A glutamate projects from the middle of a helix at this site, with more acidic side chains along the same face and an arginine toward either end. The target is a ParB C-terminal domain-containing centromere-binding protein from Amycolatopsis, and the binder is a nanobody. All structures and outcomes here are computed rather than measured, so real binding may differ.

Target: MTSSSNGSSAPTTGPDPAKKSRDPTVGIDRDLYDRLKGAVLLMRGRGDGRYTVTRAVGEAVEALITRIETEYNNGEPVQPDHSPLPPGAPPGRTA

Starting nanobody: QVQLQESGGGLVQAGGSLRLSCAASGNTFDILTMGWYRQAPGKEREFVAAIARLGEAFYADSVKGRFTISRDNAKNTVYLQMNSLKPEDTAVYYCASLRRRYWGQGTQVTVSS

In silico complex, binder last:
Amino acid sequence: MTSSSNGSSAPTTGPDPAKKSRDPTVGIDRDLYDRLKGAVLLMRGRGDGRYTVTRAVGEAVEALITRIETEYNNGEPVQPDHSPLPPGAPPGRTA
Amino acid sequence: QVQLQESGGGLVQAGGSLRLSCAASGNTFDILTMGWYRQAPGKEREFVAAIARLGEAFYADSVKGRFTISRDNAKNTVYLQMNSLKPEDTAVYYCASLRRRYWGQGTQVTVSS
């Protein structure tokens, strides 16, 4: 009697990529992205050796959001969409 | 770990000027967009000005034309030049790393009439 039941414990093949879906992604124009990489290399050569594409994108997005908040929200933080609000006082400084 | 140290506050007559400084120490990544906020007694903290790492500046309407924010990235320092001061500008002024929730201890600005 041969024991062929070892095949019944096949490796897990089910989908479990949920951890990858936690970091947001957006597409960016390829030419713009290539220019961004060039700018990152320029900043590294000027002595900011820890400068990265991720940091540059974060800096640019922060500046855009800050401009929108300043122009349209009296300088108050916009509320994140679909995120649970943190506990504590809301941003109601001038509203 | 970032520390923010404000300086340059004080008592000044209406119409006068002050220059605030904010020296940052720590990880440069955490001090990209820097700003100034202020809080008068009994009031909520309000936005004054912000500056992106590469120099784009943003201002509350109440200070446009009177205040100028600037930065020197080699010194990790942000400045707020305050001109034509009014009694309504009296507050504790806080330097901040925007969206990172690092705050300085504040510096008092008092504008007397």

Numbering runs sequentially along each chain, not by an antibody scheme. The central glutamate is the target's Glu62, and the arginines are Arg55 and Arg67. Mutated residues always belong to the nanobody, and the residues they touch belong to the target.

The first variant combines T33F, A52P and R53T. Thr33 in CDR1 hydrogen-bonds to Glu62. In CDR2, Ala52 grazes Ala63, while Arg53 rests on Glu59 near the like charge of Arg55. The change is predicted to hurt binding. No reliable pose emerges, so the cause is unclear, though a bulky ring may fit poorly against Glu62.

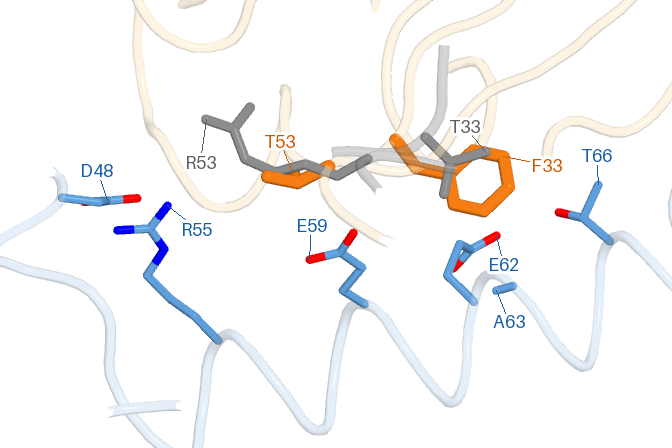
T33F and R53T near target Arg55, Glu59 and Glu62, with old side chains gray, new ones orange and target residues blue. Each close-up shows one of several predicted models, with close polar atoms joined by dashes; some don't hold up in repeat predictions, and the text doesn't count them.

T33I and F58Y alter the same threonine and a CDR2 ring lying across Thr66, Arg67 and Thr70. They leave predicted binding about where it was, and neither is kept. Ile33 packs against Glu62 and Thr66, Tyr58 hydrogen-bonds to the Ala63 backbone, and the binder's Arg53 pairs with Glu59. These gains may offset the lost threonine hydrogen bond.

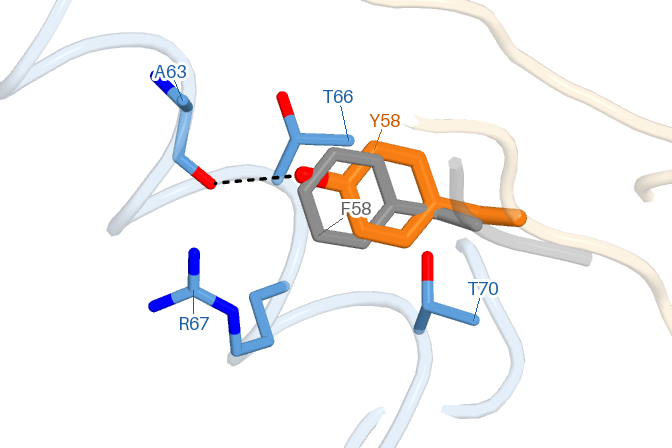
F58Y with target Ala63, Thr66, Arg67 and Thr70.

Next come L32Y, R53F and L98A. Leu32 touches Arg55 and Glu59, Arg53 still sits near Arg55, and Leu98 in CDR3 brushes Glu62 and Thr66. This binder is expected to engage the target more tightly, and it becomes the best design so far. Tyr32 extends over Gly58 and Glu62, Phe53 lies on Glu59, Ala98 packs against Glu62, and the binder's Thr33 backbone hydrogen-bonds to that glutamate. Glycine plausibly leaves room for a ring, and losing Arg53 should relieve repulsion, but the credit cannot be divided.

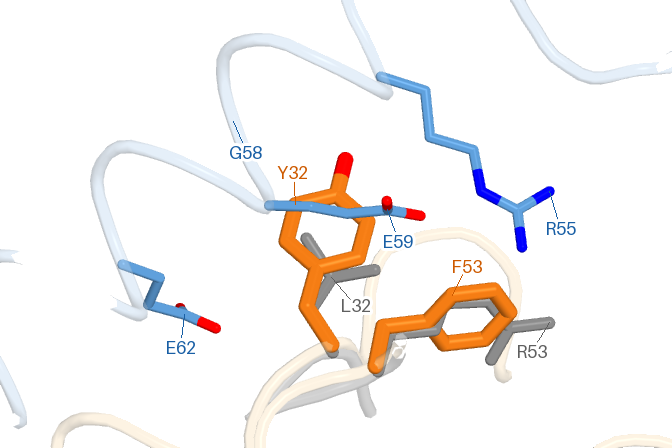
L32Y and R53F with target Arg55, Gly58, Glu59 and Glu62, the old binder laid onto the new pose.

E56W and F58Q replace Glu56, which forms a salt bridge with Arg67, and Phe58, which now covers Ala63 as well. The best design so far is the better predicted binder by a wide margin. The variant has no dependable pose, perhaps because it gives up a charge pair and the adjacent aromatic packing together.

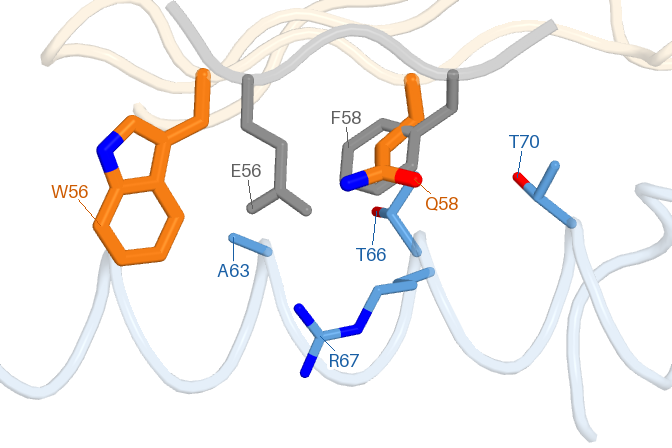
F58Q and E56W with target Ala63, Thr66, Arg67 and Thr70.

F29M changes a CDR1 ring resting on Arg50 and Arg55, while F58Y adds a hydroxyl to the ring on the helix. The pair hurts predicted binding. Met29 retains only Arg50, and Tyr58 trades packing on Ala63 for a hydrogen bond to its backbone. Neither difference clearly explains the result.

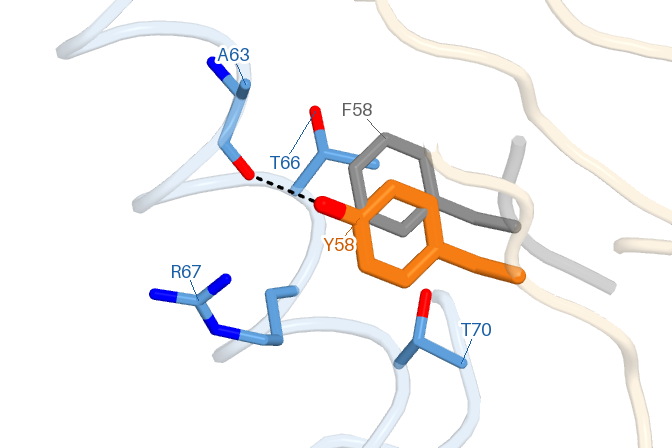
F58Y beside target Ala63, Thr66, Arg67 and Thr70.

F29E changes that same CDR1 ring, together with R99S at an arginine that only skims Glu62. They shift predicted binding favorably and are carried forward. Glu29 makes no stable contact and Ser99 remains peripheral, but the binder's Arg100 gains a salt bridge to Glu69. The benefit may be indirect, with CDR3 settling differently.

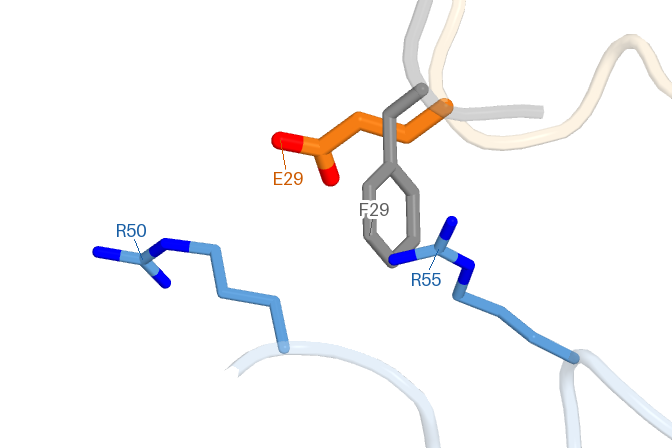
F29E with target Arg50 and Arg55.

L54K and Y59F both fall in CDR2, where Leu54 is barely within reach of Met43, Tyr51 and Glu59, and Tyr59 grazes Thr70. The variant is modelled to bind more tightly and becomes the best design so far. Lys54 lays its aliphatic stem on Met43, hydrogen-bonds to Tyr51 and forms a salt bridge with Glu59. Phe59 stays marginal, so lysine, which suits this mix of greasy and acidic groups, is the likelier contributor.

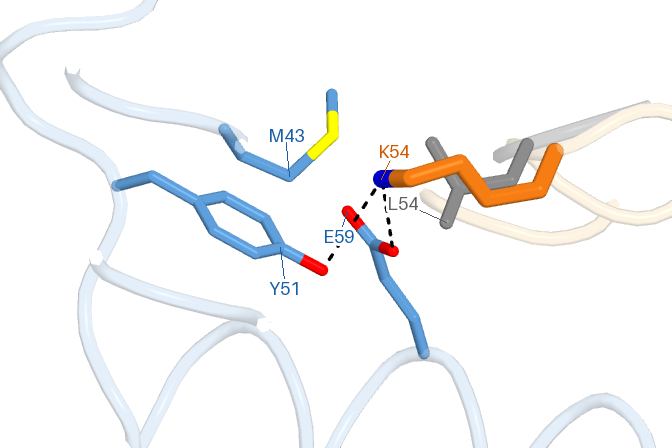
L54K with target Met43, Tyr51 and Glu59.

F59G and S99V alter residues that scarcely meet Thr70 and Glu62, respectively. The prediction favors the best design so far. Both replacements remain peripheral, yet the salt bridge from the binder's Arg100 to Glu69 disappears. Valine next door may disturb CDR3, or glycine may loosen the end of CDR2.

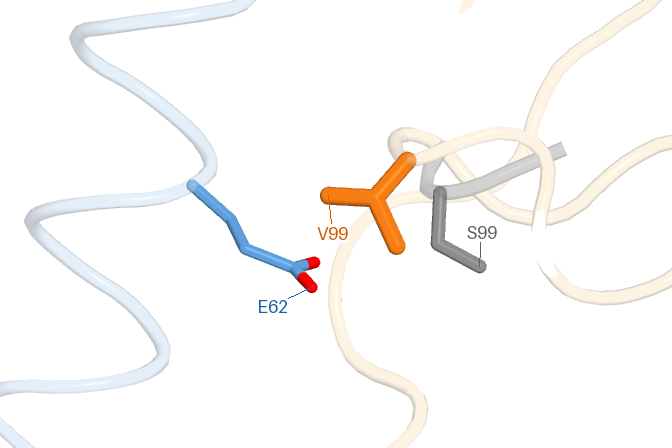
S99V with target Glu62.

E56L, F58Y and F59L change the partner of Arg67, the ring spanning Ala63 to Thr70, and its neighbor at the rim by Thr70. They are predicted to hurt binding badly, and the model cannot place the nanobody with confidence. Leucine cannot pair with arginine, which makes position 56 a reasonable suspect.

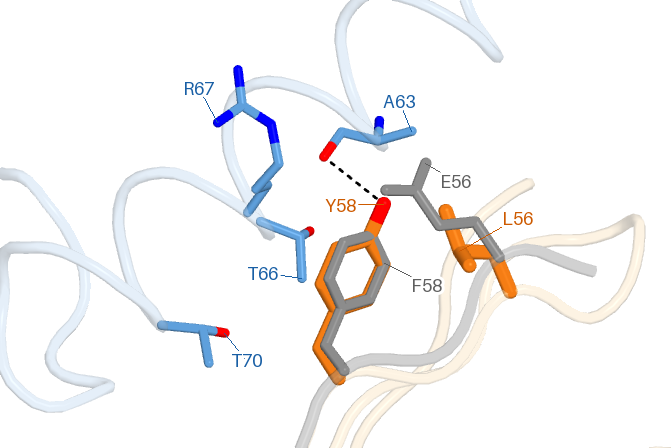
F58Y and E56L with target Ala63, Thr66, Arg67 and Thr70.

A50P and A98F replace an alanine that brushes Thr66 and another that sits against Glu62. Computed binding shifts unfavorably. Pro50 packs on Thr66 and Phe98 reaches Ile65, but the binder's Thr33, Phe53 and Phe58 lose their packing on Thr66, Arg55 and Ala63, respectively. The added bulk may displace better contacts.

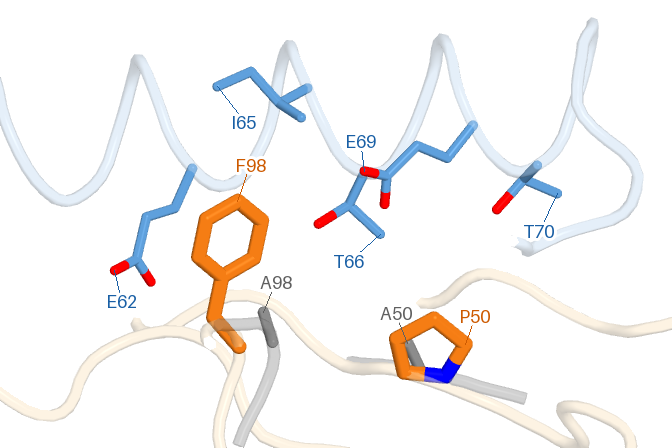
A98F and A50P with target Glu62, Ile65, Thr66, Glu69 and Thr70.

Y32L restores leucine where tyrosine covers Arg55, Gly58, Glu59 and Glu62, and comes with F58Y at the ring over Ala63 to Thr70. This binder is expected to hold the target far less tightly. Leu32 falls short of Glu62, while Tyr58 again bonds to the Ala63 backbone. Since F58Y also appeared in a neutral variant, losing the ring at 32 is probably the larger cost.

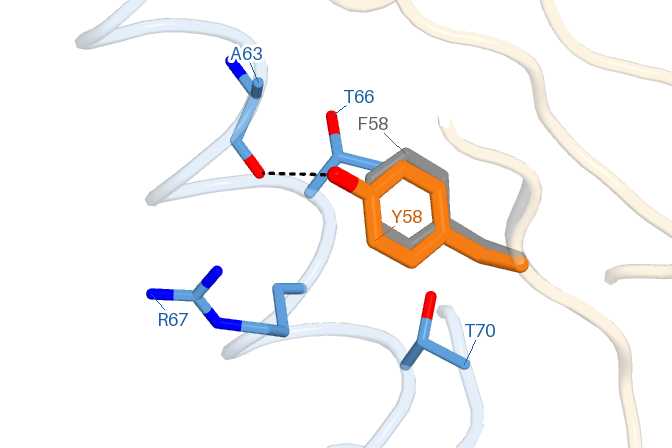
F58Y against target Ala63, Thr66, Arg67 and Thr70.

E29F, F53Y and R100G arrive together. Glu29 has no steady partner, Phe53 lies on Arg55 and Glu59, and Arg100 pairs with Glu69, hydrogen-bonds to the Gly75 backbone and packs on Pro77. The best design so far is much the better predicted binder. Phe29 and Gly100 make no lasting contact, Tyr53 keeps only Glu59, and packing on Glu62 and Ala63 thins. Arginine's absence probably matters most, since it holds both the helix and the following loop.

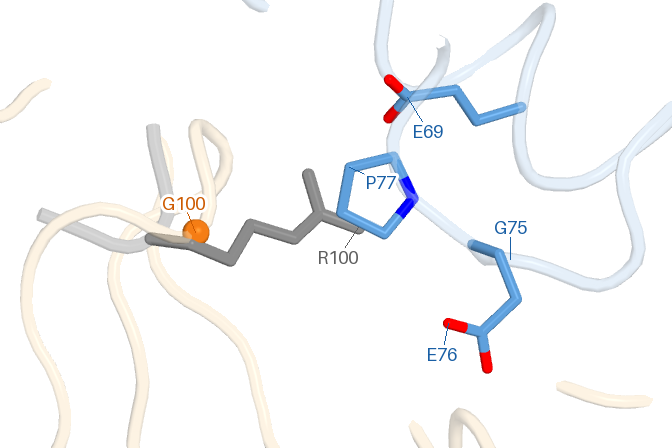
R100G with target Glu69, Gly75, Glu76 and Pro77.

T33A and F59N change the threonine nestled against Glu62 and Thr66 and the ring that skims Thr70. Predicted binding suffers greatly, and no convincing pose is found. Alanine may be too small to fill the threonine's place, though asparagine could also unsettle CDR2.

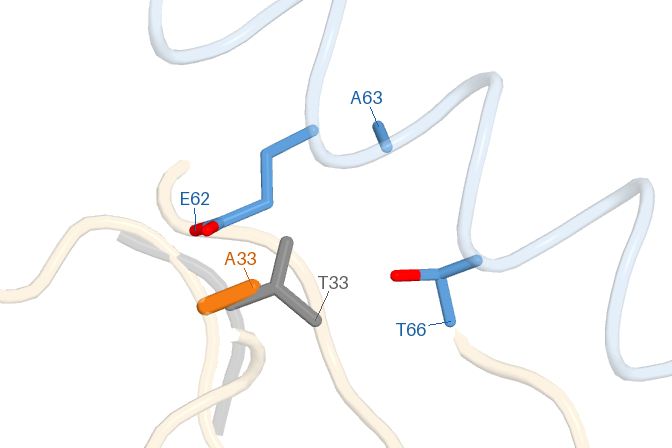
T33A with target Glu62, Ala63 and Thr66, the variant laid onto the earlier design's pose.

T33N and R100K make modest substitutions at that threonine and at the arginine spanning Glu69, Gly75 and Pro77. They shift modelled binding very unfavorably. Asn33 adds hydrogen bonds to Thr66 and the Glu62 backbone, but Lys100 keeps only Pro77, and the binder's Phe53 leaves Arg55. Charge alone seems insufficient at 100, where the broad guanidinium group can bridge a carboxylate and a backbone carbonyl.

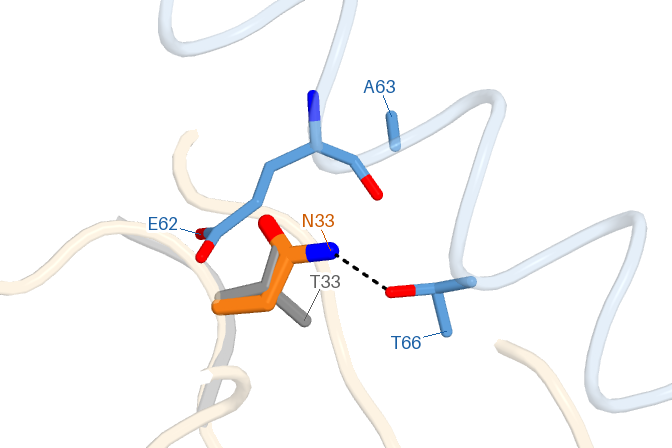
T33N with target Glu62, Ala63 and Thr66.

Y32F, E56S and F58R remove the hydroxyl from the ring spanning Arg55 to Glu62, the acid facing Arg67, and the ring over Ala63 to Thr70. The variant is predicted to bind far more weakly. The pose shifts, with Arg58 reaching Glu69 and Gly75, Ser56 only brushing Thr66, and Phe32 losing Arg55. The new salt bridge apparently cannot make up for the original hold on the helix.

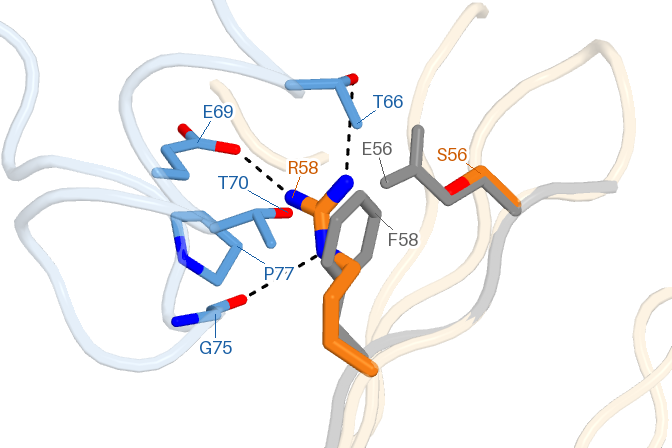
F58R and E56S with target Thr66, Glu69, Thr70, Gly75 and Pro77, the old binder laid onto the new pose.

K54Y and F58W put large rings in place of the lysine at Met43, Tyr51 and Glu59 and the phenylalanine over Ala63 to Thr70. The prediction strongly favors the best design so far. Tyr54 packs on Met43 and Tyr51 but loses lysine's polar bonds. Trp58 keeps the same partners, while the binder's Phe47 and Phe53 come off Thr70 and Arg55. Lost charge pairing and crowding may both contribute.

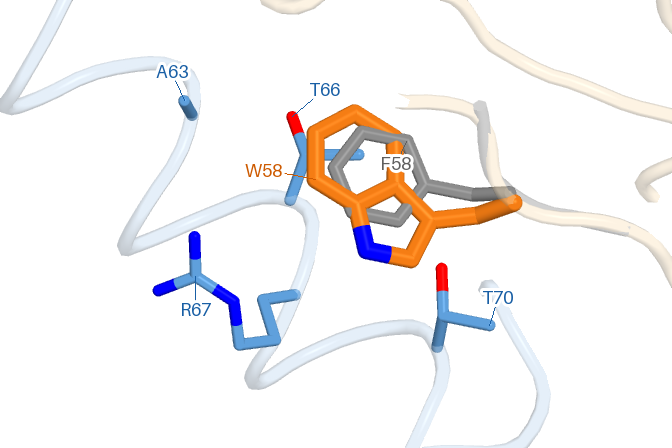
F58W with target Ala63, Thr66, Arg67 and Thr70, the old binder laid onto the new pose.

E56Q neutralizes the partner of Arg67, and A98R lengthens the residue against Glu62. The change greatly hurts computed binding. Gln56 only grazes Ala63 and Arg67. Arg98 gains a salt bridge to Glu69, but the binder's Arg100 loses its bond to Gly75. This suggests that 56 needs its charge and that neighboring arginines compete for the same spot.

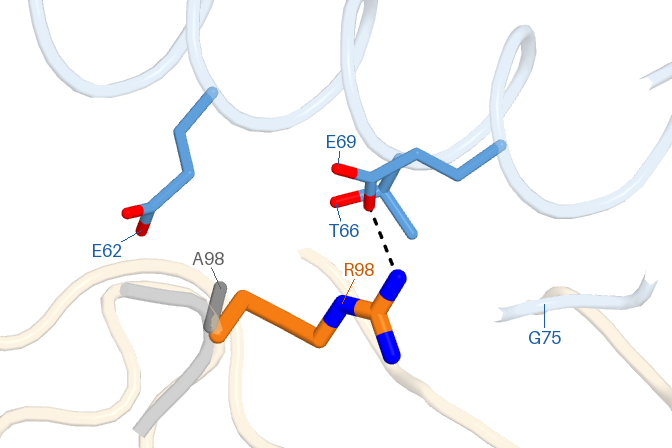
A98R with target Glu62, Thr66, Glu69 and Gly75.

Y32K and T33Q put long polar chains in place of the CDR1 pair covering the helix from Arg55 to Thr66. Expected binding drops sharply, with no trustworthy pose to inspect. Flexible side chains may be poor substitutes for a flat ring and a compact branch, even on an acidic surface.

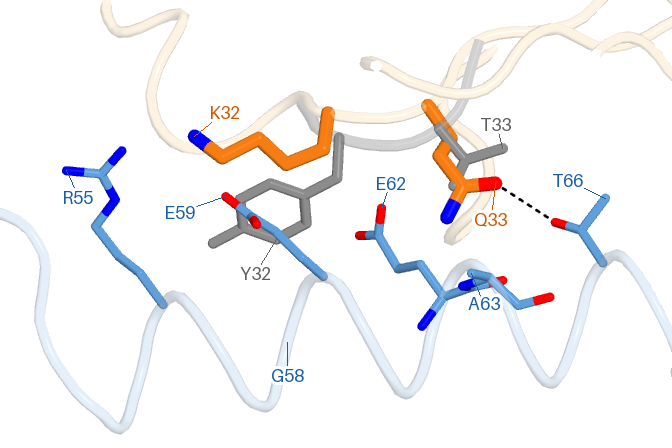
Y32K and T33Q with target Arg55, Gly58, Glu59, Glu62, Ala63 and Thr66.

The best design overall is the one completed by L54K and Y59F, which also carries F29E, L32Y, R53F, L98A and R99S. It is predicted to bind far better than the starting nanobody, with moderate confidence in the interface.

Final nanobody: QVQLQESGGGLVQAGGSLRLSCAASGNTEDIYTMGWYRQAPGKEREFVAAIAFKGEAFFADSVKGRFTISRDNAKNTVYLQMNSLKPEDTAVYYCASASRRYWGQGTQVTVSS

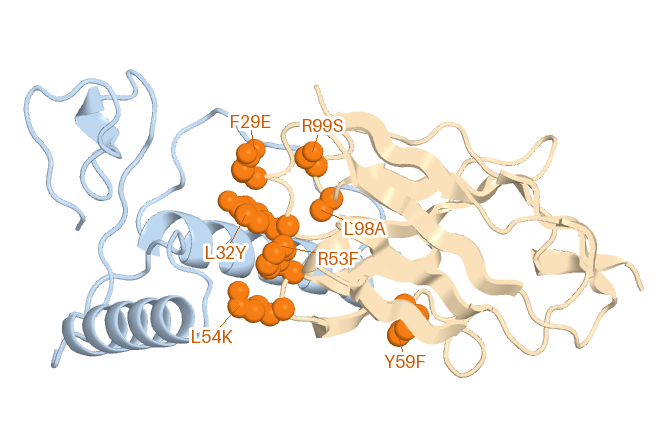
The final complex, with the target pale blue, the binder pale orange and side chains that differ from the start as orange spheres.

For this target, the predictions favor close packing along the helix, flanked by well-placed charges. On the binder, that means tyrosine at 32 over the target's Gly58, a compact branched residue such as threonine at 33, and a small one at 98, all meeting Glu62. Phenylalanines at 47, 53 and 58 cover the helix at either end. The favored charge pairs are binder Lys54 with target Glu59, binder Glu56 with target Arg67, and binder Arg100 with target Glu69, where the arginine also holds the following loop.

The predictions argue against removing those charges, swapping Arg100 for lysine, losing the ring at 32, adding bulk at 58 or 98, or placing a positive charge beside the target's Arg55. Every variant carries several mutations, so these preferences are inferences, but new contacts repeatedly fail to improve predicted binding when established ones are lost.